# Tuning a minibinder against a Rhizopus HD domain protein

The surface this binder covered was helical and rich in lysine, arginine and histidine, with some glutamate and leucine among them. It belongs to an HD domain-containing protein from Rhizopus, and the sequence used may be just one domain. All structures and binding effects here are model predictions, and experiments might show something different.

Target sequence: METEDILKEERHETTRIEKIEHDYAQIQRKFHKRNEPGGYDTIQEYWEDFTHVVQLTLHLKTSSSIQILLNLTGDFHDVFDEFNETKKSLDCREYFEAMEFAWKSIIQTHKVDQTDKVRILNVLRDGQDRAAVLSLPSAYSHAIQMLSGE

Starting binder, 78 residues: SEESREEIIKRLFQNPEARRKFEEKLRELEEAVENGASKEEIQRLAEELDQIIVEYADDPEIMDEILEYIDEIVEANQ

Predicted complex (target, then binder):
């Protein structure tokens, strides 16, 4: 790969990351205004925008995807405490399954060093504990096994 | 049969104003390259196109295609 090709790929990756940052900033503004005009009324509205940003993250070519998905996953775990009307018996299984699928994709397509492995396991185990309160005690079990059984 | 540039831009931007803004800036870049504008001017126009993509684009695979196309325009006089 020539030096010019490396610089072009770096430009493209920078634009991909800027797009993620831009779109996530919009999500954060609408989340801050939750239950107000211009903000999210339900966790489903939030999820539709959030899952789009997860998909953008999976299209990154570098290991920046790992750090970004770590941050997104931590925020996702905090969201369920903040939507009062969505905390009752709403079925959140799909959301946790989609996040687990995203992590399985990253683990299968990127080199995960030991530092990142520890960070990912910490976030997923914390998320599993939180999901158990939502009656989903096996959330992330497959992704955790993929990392810890290596 | 490849898709026309117009169809690609329509798929990248759902907002019609974003499509027009992108098309106008893309034409500016093409003209600057044809007219032998400075590398600094060409780079500035390419960065402006990148910012329209950041603000309005909806499809990551089509983003990759259009970023590659912009590179081809920039390189046309190299």
């Amino acid at each position: 790969m020539e030096t010019e090709d490396i610089l072009k790929e770096e430009r493209h990756e920078t634009t991909r990351i800027e797009k993620i940052e831009h779109d996530y900033a919009q999500i954060q503004r609408k989340f801050h205004k939750r239950n107000e005009p211009g903000g999210y009324d339900t966790i489903q509205e939030y999820w539709e925008d959030f899952t789009h940003v997860v998909q953008l993250t999976l299209h990154l070519k570098t290991s920046s995807s790992i750090q970004i998905l770590l941050n997104l996953t931590g925020d996702f775990h905090d969201v369920f405490d903040e939507f009062n009307e969505t905390k009752k018996s709403l079925d959140c299984r799909e959301y946790f399954e989609a996040m687990e699928f995203a992590w399985k994709s990253i683990i299968q397509t990127h080199k995960v060093d030991q530092t990142d492995k520890v960070r990912i396991l910490n976030v997923l185990r914390d998320g599993q504990d939180r999901a158990a309160v939502l009656s989903l005690p096996s959330a992330y079990s497959h992704a955790i096994q993929m990392l810890s059984g290596e | 049969s490849e898709e026309s540039r117009e169809e690609i831009i329509k798929r990248l931007f759902q907002n019609p104003e974003a499509r027009r803004k992108f098309e106008e800036k893309l034409r500016e870049l093409e003209e600057a390259v044809e007219n032998g504008a400075s590398k600094e001017e060409i780079q500035r126009l390419a960065e402006e196109l990148d910012q329209i993509i950041v603000e309005y684009a909806d499809d990551p695979e089509i983003m990759d295609e259009i970023l590659e196309y912009i590179d081809e325009i920039v390189e046309a006089n190299q």

Each candidate was built from the best design so far, called the parent, and compared with it. Mutations always refer to the binder.

## The acidic side chains

The first candidate carried D71P in helix 4. The aspartate had lain against the target's K8, formed a salt bridge with R11 and hydrogen-bonded to H12. The modelled interaction became much weaker. Proline kept only the K8 contact, and binder E75 lost its salt bridge to K8. Lost charge and a distorted helix probably both contributed.

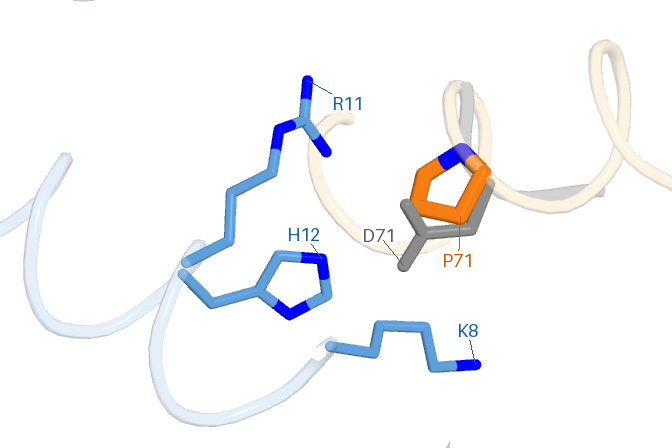
D71P beside target K8, R11 and H12, with the old side chain gray, the new one orange and target residues blue. Here and below, any dashes link polar atoms that lie close in one sampled model; some don't hold up in repeat predictions, and the text doesn't count them.

D64Y replaced a helix 4 aspartate that paired with the target's R16, and was predicted to impair binding severely. Tyrosine touched R16 and hydrogen-bonded to target K61, which apparently could not replace the charge pair.

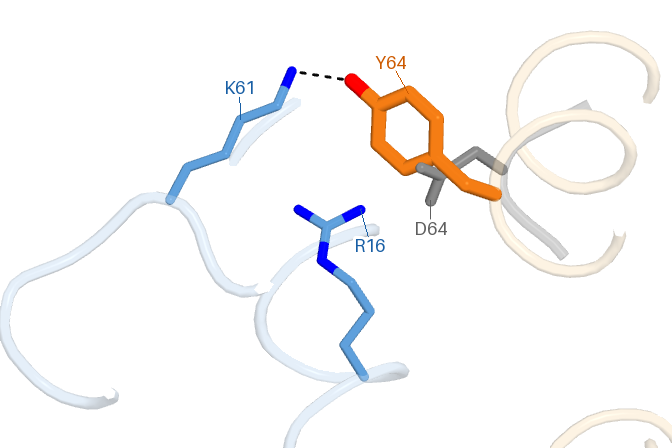
D64Y with target R16 and K61.

Next came D50L in helix 3 with D71L, changing both aspartates that paired with target R11. The modelled interface deteriorated sharply. L50 grazed the target's T15 and L71 rested against R11 and H12, likely leaving the arginine without a countercharge.

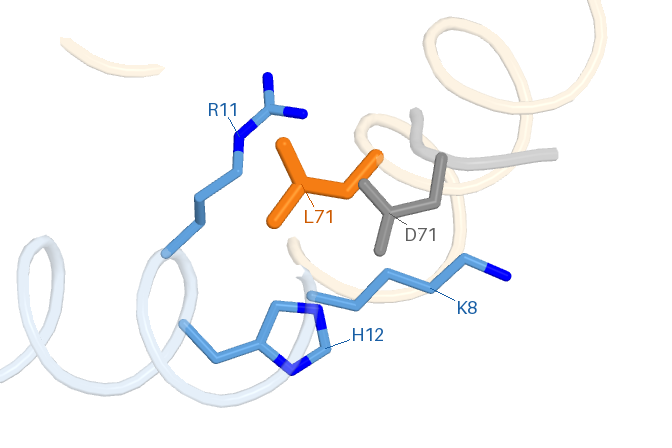
D71L with target K8, R11 and H12.

## Helix 2 and the face of helix 4

R19A shortened a helix 2 residue that had no lasting contact with the target. It was predicted to improve binding, and this candidate became the parent. Alanine made no steady contact either, so the contacts do not explain the gain.

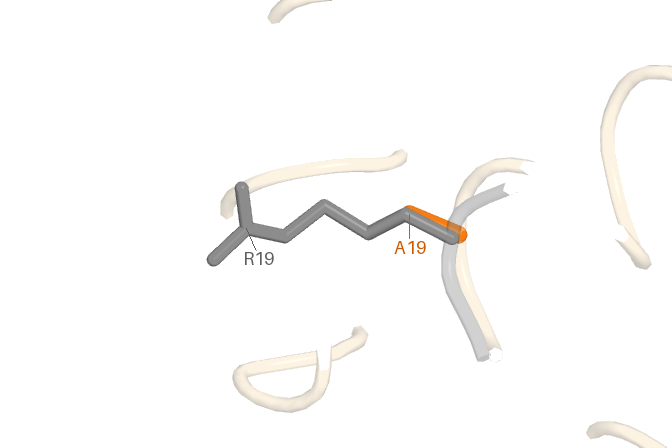
R19A, with no target residue close enough to draw.

E68L and E75N were tried together. E68 had only brushed the target's H12, while E75 lay along K8 in a salt bridge. The modelled interaction was essentially unchanged, and the parent stayed. L68 settled against H12 and N75 only skimmed target E4 and K8, so a gain may have offset a loss.

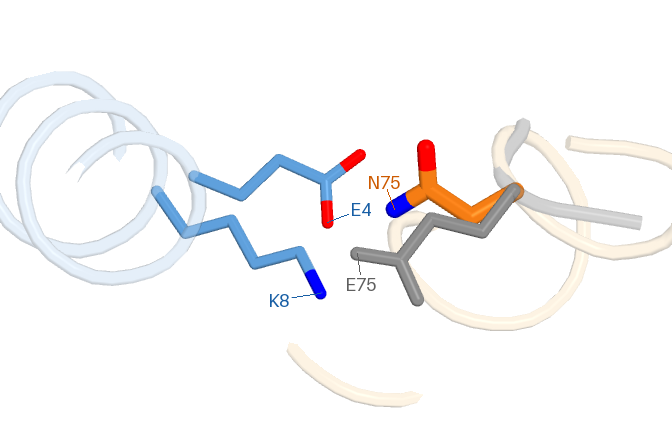
E75N with target E4 and K8.

P60F and L67F enlarged residues that rested on the target's L56 and H59, and on its H12 and T15, respectively. The pair was predicted to impair binding. F67 kept the same partners, while F60 also reached target R16, K19, I20 and L60. Broader contact evidently did not ensure a better fit.

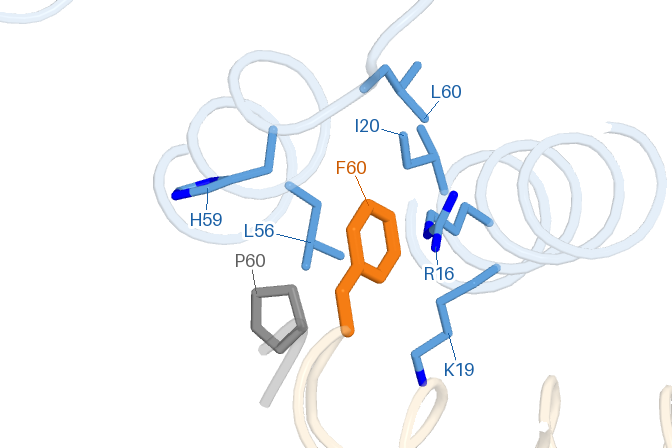
P60F with target R16, K19, I20, L56, H59 and L60.

## Around the loop between helices 3 and 4

A57G changed a loop residue whose backbone hydrogen-bonded to target K19, and P60N accompanied it at the L56 and H59 patch. The modelled interaction weakened greatly. The backbone bond survived, and N60 even added a hydrogen bond to H59. Adding glycine while removing proline may have made this stretch too flexible.

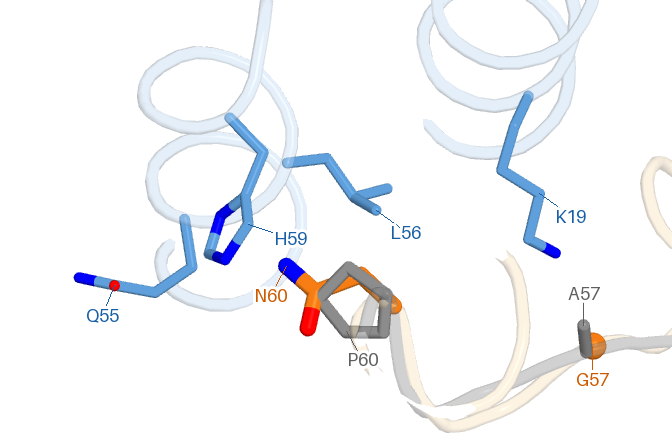
P60N and A57G with target K19, Q55, L56 and H59.

V54T came with Q78K. V54 had nestled among the target's E18, K19 and H22, while the terminal Q78 scarcely reached E4. A large deterioration of the modelled interface followed. K78 formed a salt bridge with E4, but T54 stopped packing against K19, keeping its backbone bond to it. A polar side chain may suit that niche poorly.

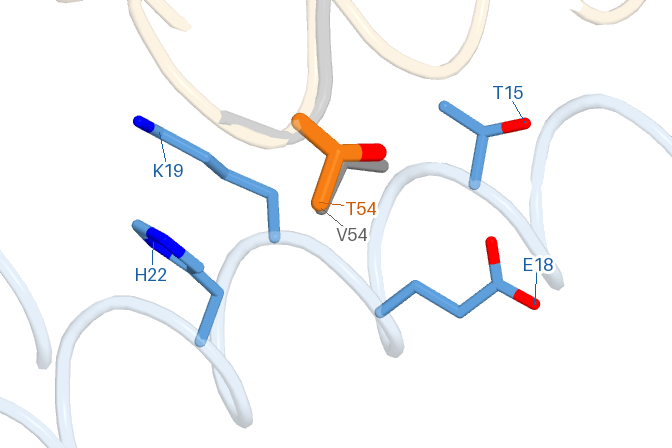
V54T with target T15, E18, K19 and H22.

In the candidate with A46D and M63Q, the alanine had lacked a steady partner and the methionine had leaned on target R16. The mutations were predicted to impair binding strongly. D46 paired with target R11, but Q63 merely grazed K19. Losing methionine's nonpolar packing may have outweighed the new salt bridge.

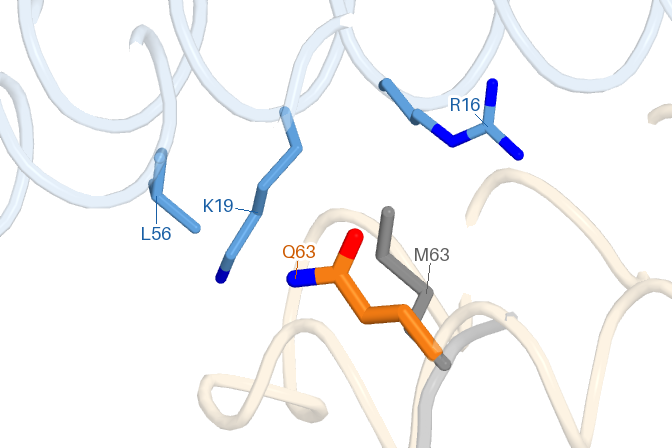
M63Q with target R16, K19 and L56.

## Helix 3 and the start of helix 4

E47K and Y69M altered two residues without stable target contacts. The modelled interaction grew stronger, and both mutations passed into the new parent. K47 formed a salt bridge with the target's E18, while M69 remained out of contact. The charge reversal is a plausible cause, though it was never tested alone.

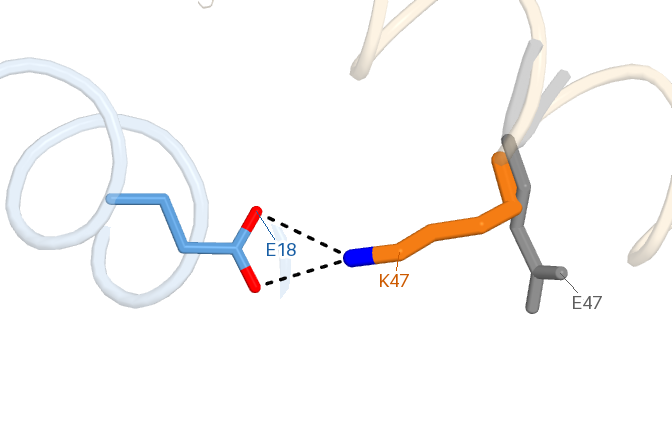
E47K with target E18.

P60N was then tried by itself, replacing the proline that lay on target L56 and H59. The modelled interface deteriorated. Asparagine touched the same residues, but binder D58 lost a backbone hydrogen bond to target H52. Proline's rigidity may have held the neighboring loop in place.

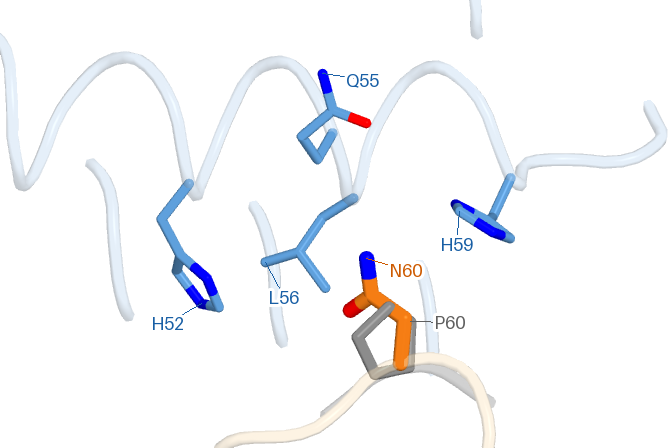
P60N with target H52, Q55, L56 and H59.

## The loop and the charged contacts

A57K and E75I changed the residue backbone-bonded to target K19 and the glutamate paired with target K8. Together they were predicted to impair binding greatly. K57 formed a salt bridge with target D49 and touched H52, but the loop's backbone bonds to K19 and H52 disappeared. I75 kept only packing against K8. A displaced loop is one possible explanation.

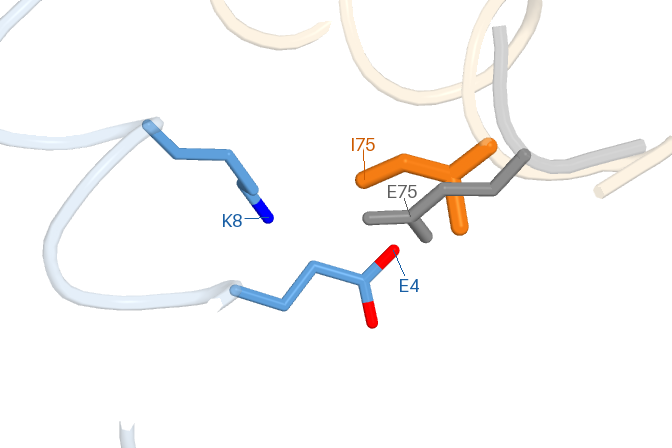
E75I with target E4 and K8.

D50N was combined with A57W. In this parent, D50 paired with target R11 and hydrogen-bonded to T15, while A57 bonded to K19. The modelled interaction was far weaker. The T15 and K19 bonds persisted, but N50 lost the salt bridge, and binder Q51 and E75 let go of target E18 and K8. Lost charge, tryptophan's bulk or both may have been responsible.

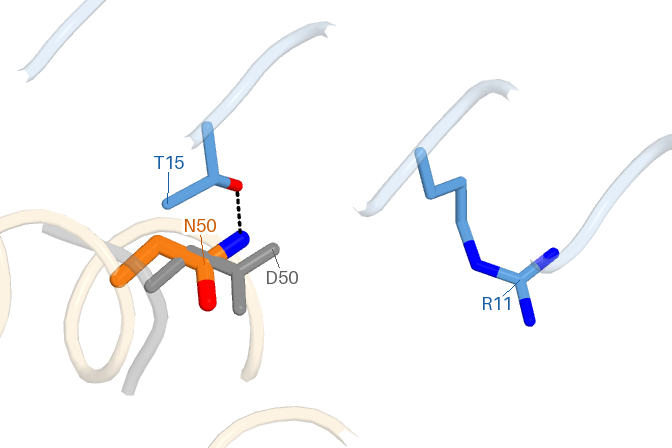
D50N with target R11 and T15.

Another candidate joined D50V, at the same R11 and T15 site, to L67E, where leucine had covered target H12 and T15. Binding was predicted to be impaired. E67 hydrogen-bonded to T15, but V50 only packed against it, and binder V54 lost its packing with target K19. Giving up the R11 pairing probably contributed.

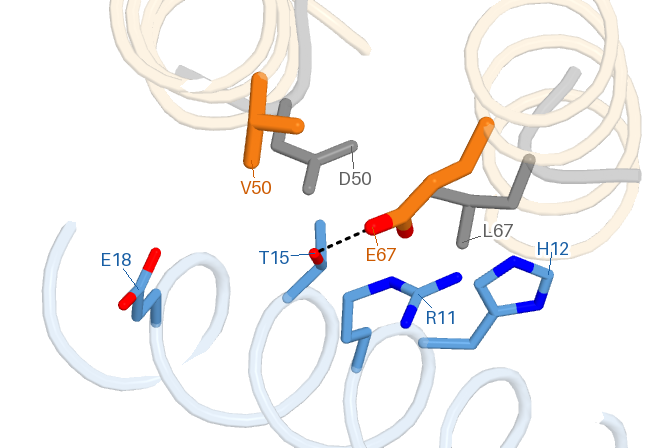
L67E and D50V with target R11, H12, T15 and E18.

With D50I and D71W, both aspartates serving target R11 were replaced again. The modelled interface deteriorated. I50 lay against target T15 and W71 against R11, which now paired with binder E75. That substitute salt bridge seemingly fell short of the original arrangement.

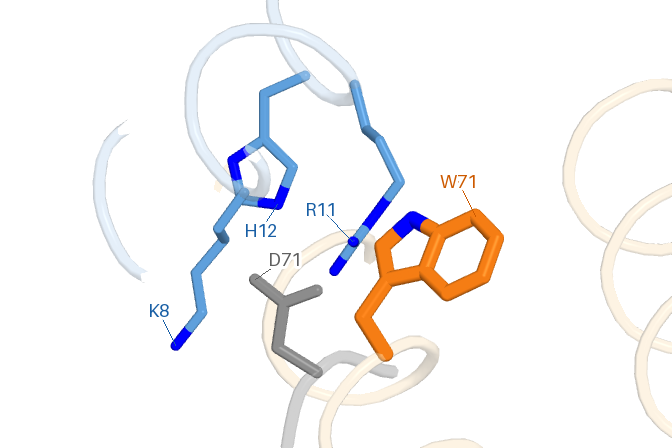
D71W with target K8, R11 and H12.

## The loop's neighbors

Y56F and A57R affected a tyrosine that just reached target K19 and the alanine backbone-bonded to it. The modelled interaction weakened dramatically. F56 had no steady contact and R57 kept the bond, so the contacts say little about why, although arginine near K19 could be repulsive.

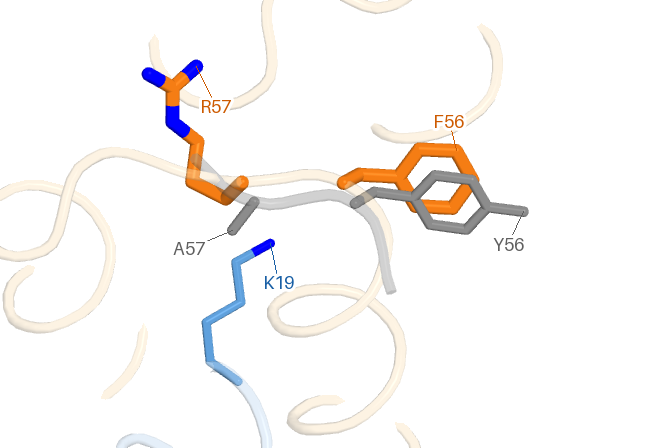
A57R and Y56F with target K19.

D58Y and E61P replaced the aspartate whose backbone bonded to target H52 and a glutamate lying against H59. They were predicted to impair binding. Both contacts remained, and Y58 added packing against H52. Removing two acids near a basic surface may have been the cost.

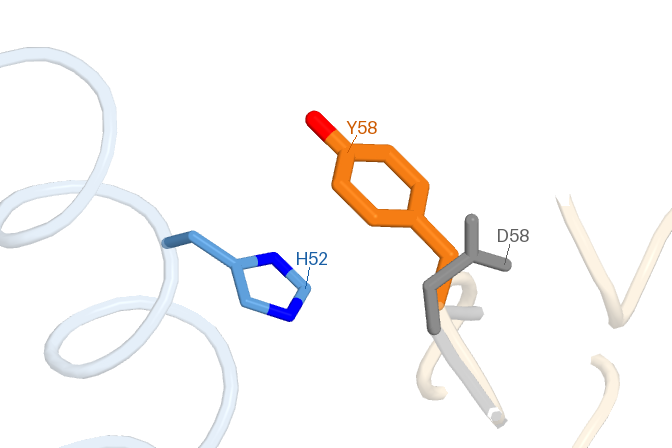
D58Y with target H52.

Q14K, at a loop position without steady target contact, came with A57V, at the backbone link to target K19. The modelled interface improved, and both mutations were kept. K14 found no partner and V57 retained the bond. Binder D58 gained a salt bridge with K19, despite nearing the like-charged target D23, and binder M63 met target T15. Valine may have steadied the loop, but the D58 bridge had also appeared in weaker candidates, so it cannot alone explain the gain.

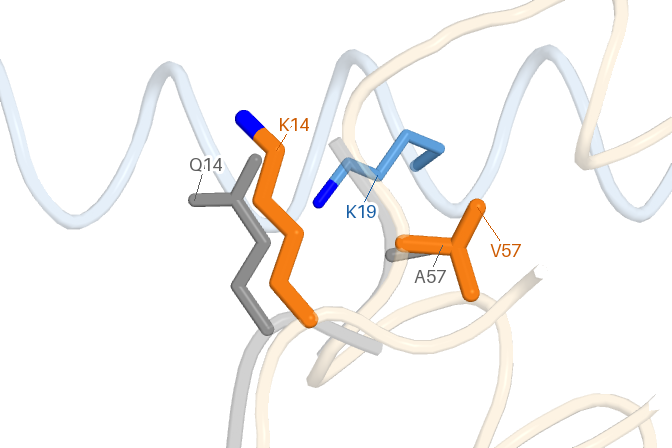
A57V and Q14K with target K19.

## What this surface wants

The best design carried Q14K, R19A, E47K, A57V and Y69M. Its interface was confidently modelled, and its predicted binding was far better than the starting binder's.

Final sequence: SEESREEIIKRLFKNPEAARKFEEKLRELEEAVENGASKEEIQRLAKELDQIIVEYVDDPEIMDEILEMIDEIVEANQ

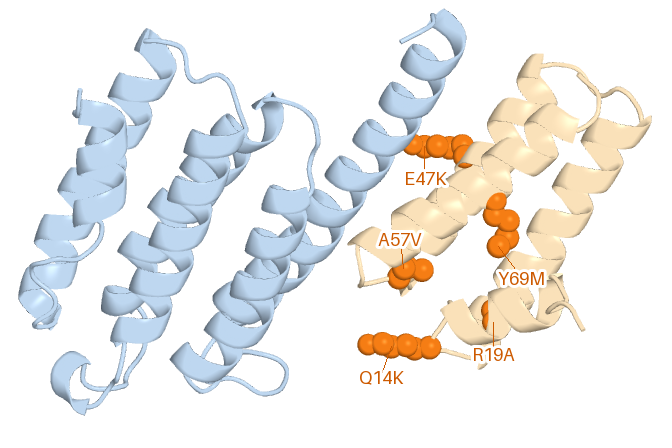
The final complex, with the target pale blue, the binder pale orange and side chains that differ from the start as orange spheres.

The predictions favored acids facing the target's arginines: binder D50 and D71 at R11, and D64 at R16. Binder E75 paired with K8 but seemed more negotiable, while K47 and Q51 complemented the target's E18.

Between these charges, the predictions favored moderately sized nonpolar residues: binder V54 against target E18, K19 and H22, M63 and L67 around T15, and P60 on L56 and H59. The loop fared best with V57 and D58, its backbone bonded to target K19 and H52.

The changes to avoid, by these predictions, were neutralizing those aspartates, making the nonpolar positions polar or aromatic, and putting glycine or large side chains at binder position 57. Most of those lessons came from paired mutations, so the evidence is firmest for D64, D71 and P60, each of which was also changed alone.